Designing a nanobody against a Hymenobacter lipocalin

The target, a lipocalin family protein from Hymenobacter: MNKLFSFAVSLALTGALVSCGDDNNNDPQPTNQTATEKLMAKTWMVTAVTEKEGTKAAVDIFTSEDACFKDNLYKFQASNAFVVDEGKTKCFSASPQTLTGQWSLSNNDQTLSGAVSFTAAPGFVYDVELTGTIEELNQTRLILVDTETVSGVTTVTRTTFTAQ

The starting nanobody: QVQLQESGGGSVQAGGSLRLSCVASGSPFTDFSLDWYRQAPGKQRELVAGIGPDGGTTYGDFVKGRFTISRDNAKNTVYLQMDSLKPEDTAVYYCAATLSVGPIGRVRYWGHGTQVTVSS

The predicted pose of the binder on its target:
């Protein structure tokens, strides 16, 4: 009565060979994922913002921001829910810990828009809005580029989100 | 907490002029973008004019050339000079102050509005 060990070895080999089609093994996300799938797969944090006015060099406008805004988390959820979590610290004590609004993709998934709005009392509104062309979207980084022209001056804002 | 108070509204004949003022209190004025909006009965609130902290101006397509926005940072006041007024300019005019906060956030404060009525 000694062949039970041979049985276990045979099952392990057969199982491994048959399972070569397993695509849910914690591998990195497939390179053919949609923009929606890539956005929804991660929690995002802003880690850089630059602004280029006209022909001037781009300027960092993120480093000097208050720390309570730098710990915010951004989520793109099912049913187009856009969630902003205020992180460990809130800059406005009256705001809720999470704000929920809507996100969408347009222009063949090349343009991302998202917005939340909170009204604390008559005459005070806190908004978080993002809009831009997706310059980069992968498992670690989302880069949005927004271009606005005011009085003949073109400003390009480049926002980098890092996956958490 | 920022508070905004509009003044200078009233009734005027078509072709006339009005100057609106908006005084801000409770925060550094120089960092705000300042805007005038208007809302006529049954219509959406729409941008009339804006002036940034750097003095850059923007006008709604329908009012560009007739109205002039300006700011006096020493008095914490934004102005809207309205010339060549038309009956279709009849609306409640609102002052708004906007401050960018964080990487993609903003806060906006609204005044209570001042009525402008233009008679034919």

The site centers on a target strand running from Phe124 to Leu130, with Phe69, Tyr74 and Phe92 nearby. The binder's CDR3 loop lies along this strand, its Ile104, Arg106, Arg108 and Trp110 forming backbone hydrogen bonds with the target's Glu129, Asp127, Val125 and Gly123, respectively. Numbering is sequential along each chain, with no antibody scheme applied. All structures and binding outcomes here are computed, and none has been tested by experiment.

The first candidate carries V107R, which according to the structural model greatly decreases binding. The binder's Val107 sits against the target's Phe92, Phe124 and Tyr126, and with arginine no reliable complex emerges. This aromatic patch probably accommodates a long, charged side chain poorly.

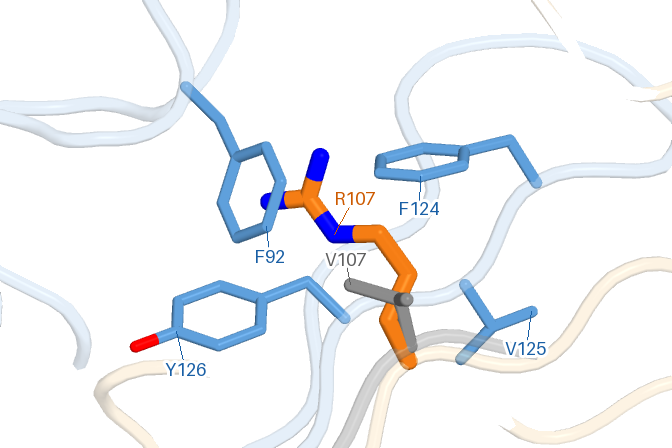
V107R laid onto the earlier pose near target Phe92, Phe124 and Tyr126, with the old side chain gray, the new one orange and target residues blue. Here and below, any dashes link polar atoms that lie close in one sampled model; a bond that most other predictions lack is treated as absent in the text.

When introduced into the starting binder, G105R is predicted to impair binding severely. The binder's Gly105 only grazes target residues 126 to 128, yet arginine leaves the model without a dependable pose. Burying a long cation beside that strand may be costly.

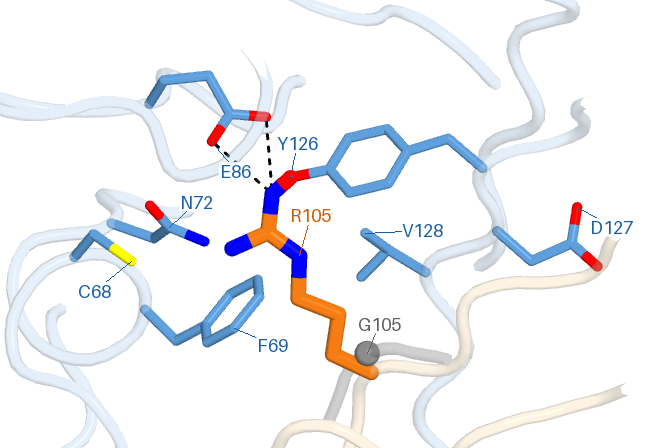
G105R near target Phe69, Asn72, Tyr126 and Val128.

For this binder, T58S+I104M+R106W+V107T is predicted to be roughly neutral and is not kept. Position 58 has no lasting contact, Met104 loses the target's Val128, and Thr107 retains valine's aromatic neighbors. Trp106 gives up salt bridges to the target's Asp127 and Glu129 but keeps its backbone bond, suggesting that those bridges are replaceable.

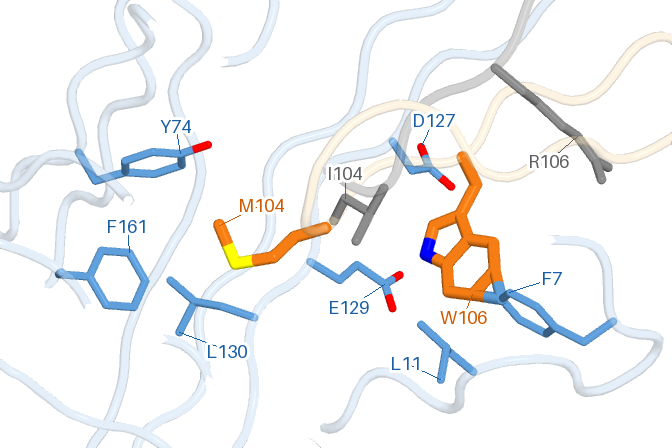
I104M and R106W near target Tyr74, Asp127, Glu129 and Leu130.

Against the best design so far, still the original, V101I+I104L+G105F+R106K is expected to leave binding about unchanged. The binder's Phe105 reaches the target's Phe69, Asn72, Tyr126 and Val128, so a large group can fit here. Meanwhile Lys106 bridges only to the target's Glu129, and Gly102 loses its hydrogen bond to the target's Glu65. Gains and losses may cancel.

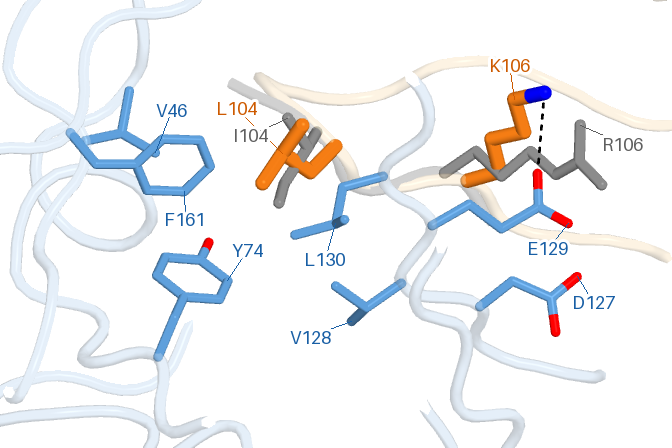
I104L and R106K near target Tyr74, Asp127, Glu129 and Phe161.

The candidate with G102L is modelled as binding far more loosely. The binder's Gly102 bonds through its backbone to the target's Glu65, while leucine yields no trustworthy pose. The loop may have difficulty holding its shape with a bulky group here.

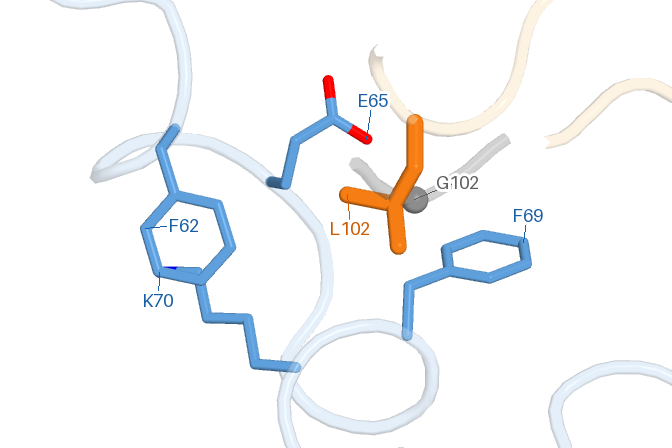
G102L near target Phe62, Glu65 and Phe69.

With R108E, predicted binding comes out stronger, and this becomes the best design so far. The backbone bond to the target's Val125 persists as the pose shifts. However, Glu108 lies near the target's similarly charged Asp127, and the binder's Arg106 loses its salt bridge to that residue. The contacts do not explain the gain.

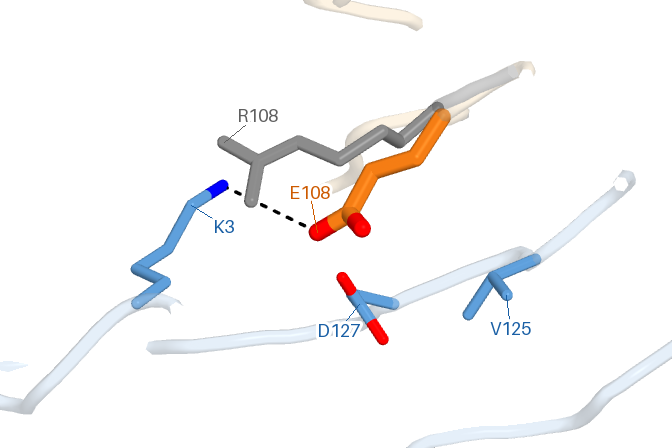
R108E near target Lys3, Val125 and Asp127.

According to the model, adding V101I decreases binding. In the shifted pose, the binder's Val101 touches the target's Phe69 and Tyr126, and isoleucine adds Phe92. The extra contact does not account for the loss, and valine stays.

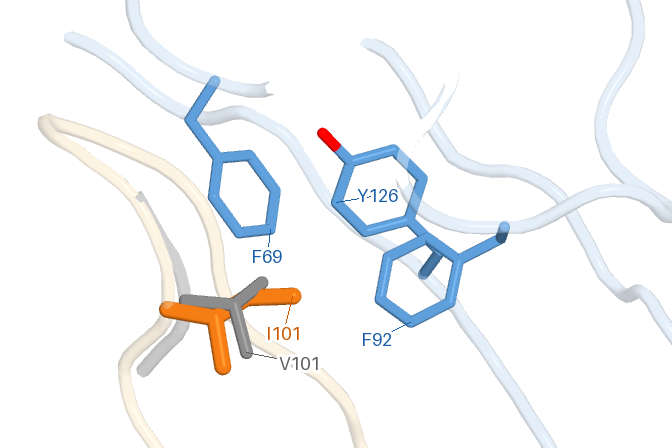
V101I near target Phe69, Phe92 and Tyr126.

When introduced together, T98I+V107I+E108H are predicted to impair binding. Position 98 makes no stable contact, Ile107 loses the target's Tyr126, and His108 trades the like-charge pairing with the target's Asp127 for a hydrogen bond. That trade looks attractive, but its effect cannot be separated from the others.

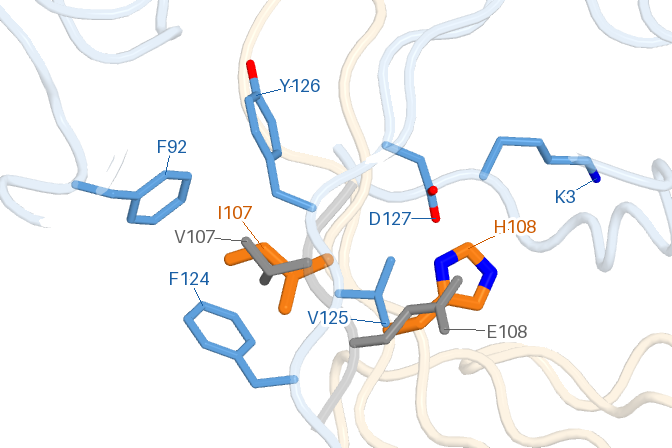
E108H and V107I near target Phe92, Phe124, Val125 and Asp127.

For this binder, V101A+P103L+G105Y+E108W greatly hinders predicted binding. Ala101 loses the target's Tyr126, and Leu103 moves from the target's Val46 toward Val49, Ile61 and Glu65. Tyr105 and Trp108 add hydrogen bonds to the target's Asn72 and Asp127, respectively. Removing proline's rigidity while adding bulk may disturb the loop, though no single cause is isolated.

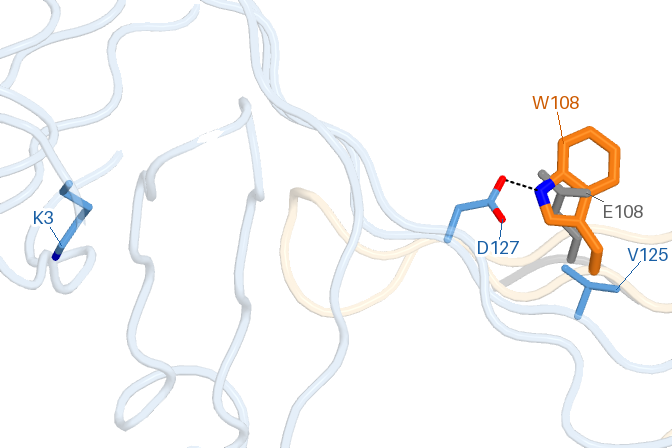
E108W near target Lys3, Val125 and Asp127.

Against the best design so far, G102M+I104Y+E108G+Y109L is predicted to give a poorer binder. Met102 reaches the target's Ile61, while Leu109 still touches its Phe124. Tyr104 leaves the target's Tyr74 and Val128 and bonds to its Thr159, perhaps because the ring fits the original hydrophobic pocket poorly. Gly108 keeps only the backbone bond.

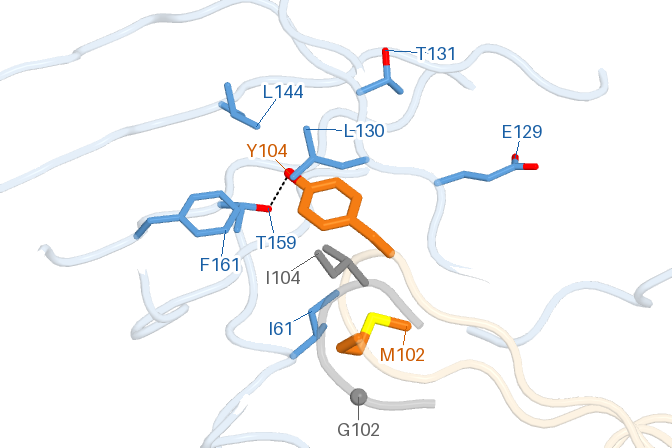
I104Y and G102M near target Ile61, Leu130, Thr159 and Phe161.

The candidate G102N+G105P+E108N is expected to bind much more loosely. Both loop glycines are gone, and the model finds no convincing pose. Proline restricts the backbone beside the strand pairing, which is one possible cause.

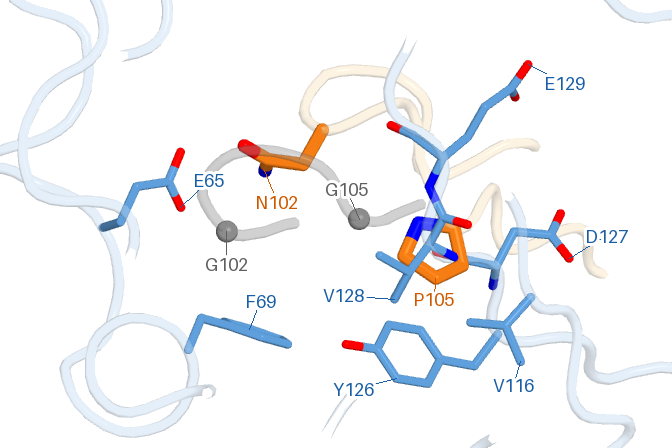
G105P and G102N laid onto the earlier pose near target Glu65, Phe69 and Tyr126.

With G102I+G105A+R106S, computed binding comes out weaker. Ile102 touches the target's Glu65 but loses glycine's hydrogen bond, Ala105 adds little, and Ser106 preserves the backbone pairing. The binder's Pro103 slides from the target's Val46 and Phe62 to Val49 and Ile61. Bulk at position 102 is again a suspect.

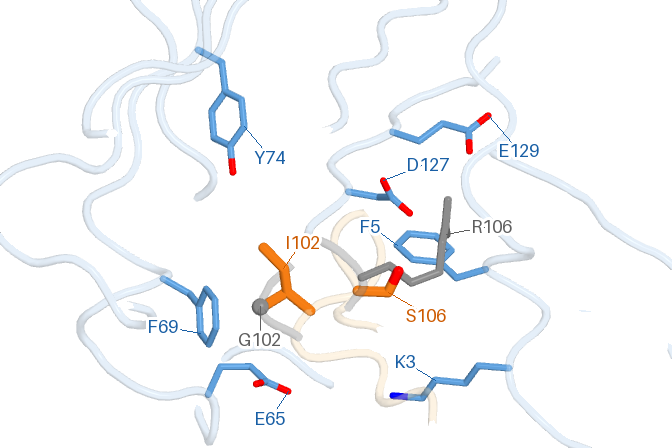
R106S and G102I near target Glu65, Asp127 and Glu129.

According to the model, G102S+G105D+V107I increases binding, and all these replacements are carried forward. Ser102 rests against the target's Glu65, and Ile107 against its Phe92 and Phe124. Where glycine made little contact, Asp105 meets the target's Phe69 and Tyr126 and hydrogen-bonds to the tyrosine. This short polar side chain may anchor the loop, although the credit is shared. The binder's Pro103 slides just as in the preceding candidate, so that movement alone cannot explain either result.

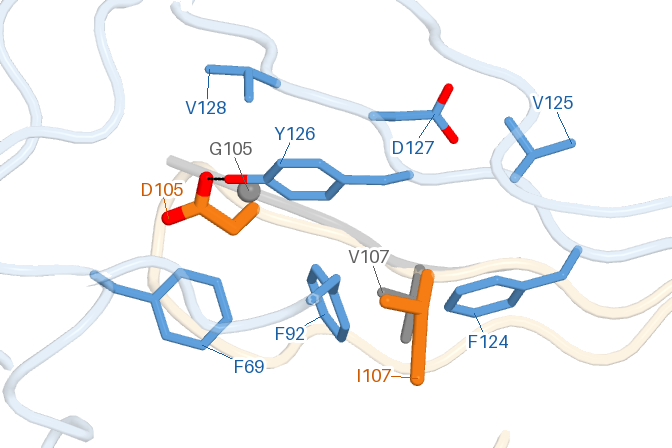
V107I and G105D near target Phe69, Phe92, Phe124 and Tyr126.

When introduced into that design, F29I+V101I+I104L+R106Y is predicted to improve binding, giving a new best design so far. Position 29 has no consistent contact. Ile101 adds the target's Phe92, and Leu104 keeps its Tyr74 while exchanging Leu130 for Val46 and Phe161. Tyr106 gives up the salt bridge to the target's Glu129 but retains the backbone bond. Hydrophobic fit may matter more than that charge pair. V101I was unfavorable alone, so either its context matters or its companions outweigh it.

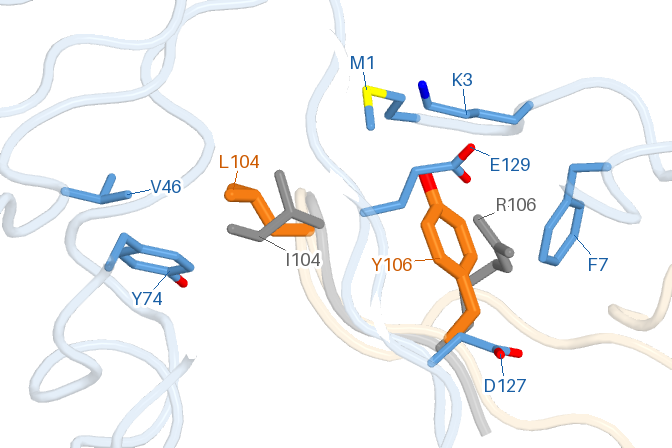
I104L and R106Y near target Val46, Tyr74, Asp127 and Glu129.

For this binder, S33F+G50L+I51W+D105Y is expected to hinder binding. Phe33 and Leu50 reach the target's Phe5, while Trp51 finds no stable partner. Tyr105 replaces the hydrogen bond to the target's Tyr126 with bonds to its Asn72 and Tyr74, and Leu104 loses the target's Val46. A broader interface evidently need not fit better.

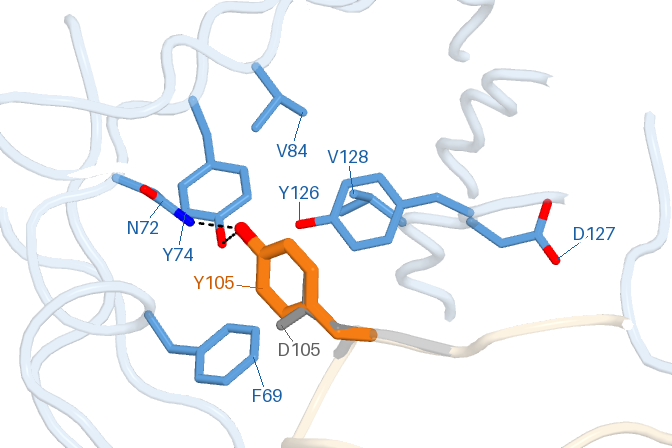
D105Y near target Phe69, Asn72, Tyr74 and Tyr126.

Against the best design so far, P53Y+T57V+S102H+D105S is predicted to leave a poorer binder. Tyr53 only brushes the target's N-terminal region, and Val57 has no lasting contact. His102 bonds to the target's Glu65 and lies against its Phe69, a residue that the binder's Ile101 and Ser105 now miss. Ser105 also lacks the bond to the target's Tyr126. These losses may outweigh the gains.

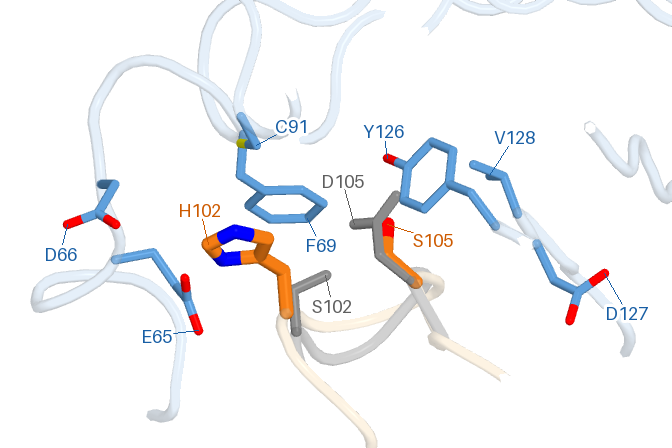
D105S and S102H near target Glu65, Phe69 and Tyr126.

The candidate P28S+D105I+I107F+E108K is modelled as binding about as tightly as the best design so far and is not adopted. Position 28 makes no steady contact. Ile105 trades its hydrogen bond for wider packing, Phe107 adds the target's Tyr126, and Lys108 removes the like-charge pairing. The binder's Ile101, however, loses the target's Phe69 and Phe92, which may offset these changes.

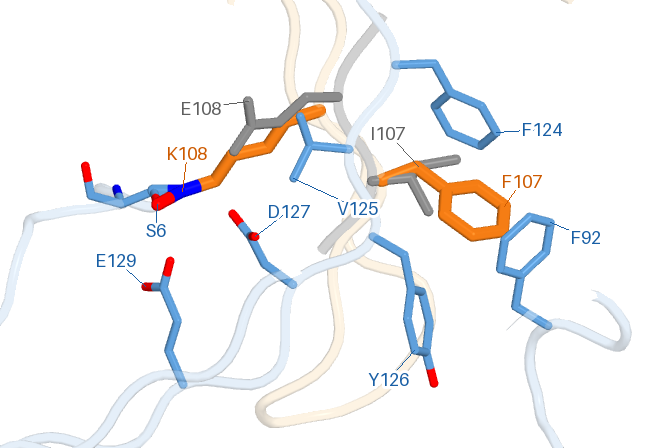
E108K and I107F near target Phe92, Phe124, Tyr126 and Asp127.

The best design overall therefore carries F29I+V101I+G102S+I104L+G105D+R106Y+V107I+R108E. It has a confidently modelled interface and far better predicted binding than the starting nanobody.

Its sequence: QVQLQESGGGSVQAGGSLRLSCVASGSPITDFSLDWYRQAPGKQRELVAGIGPDGGTTYGDFVKGRFTISRDNAKNTVYLQMDSLKPEDTAVYYCAATLSISPLDYIEYWGHGTQVTVSS

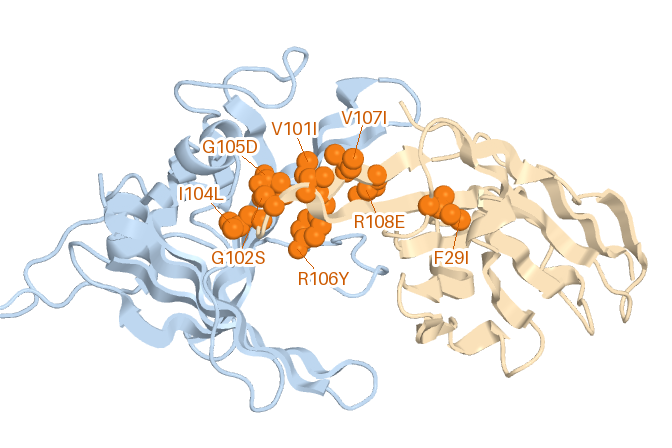
The final complex, with the target pale blue, the binder pale orange and the side chains that differ from the start as orange spheres.

The predictions favor a CDR3 that pairs with the target's strand through the backbone at binder positions 104, 106, 108 and 110. Around this pairing, they favor aliphatic side chains at 101 against the target's Phe69 and Phe92, at 104 against its Val46, Tyr74 and Phe161, and at 107 against its Phe92 and Phe124. The binder's Pro103 and Tyr109 complete the packing. Position 102 fares best with glycine or serine. Aspartate at 105 can bond to the target's Tyr126, although hydrophobic residues there appear in neutral combinations. Position 106 need not be charged, and glutamate is preferred to arginine at 108 for reasons the contacts leave open. The predictions argue most directly against arginine at 105 or 107 and leucine at 102, and they give no support to adding bulk simply to gain contacts.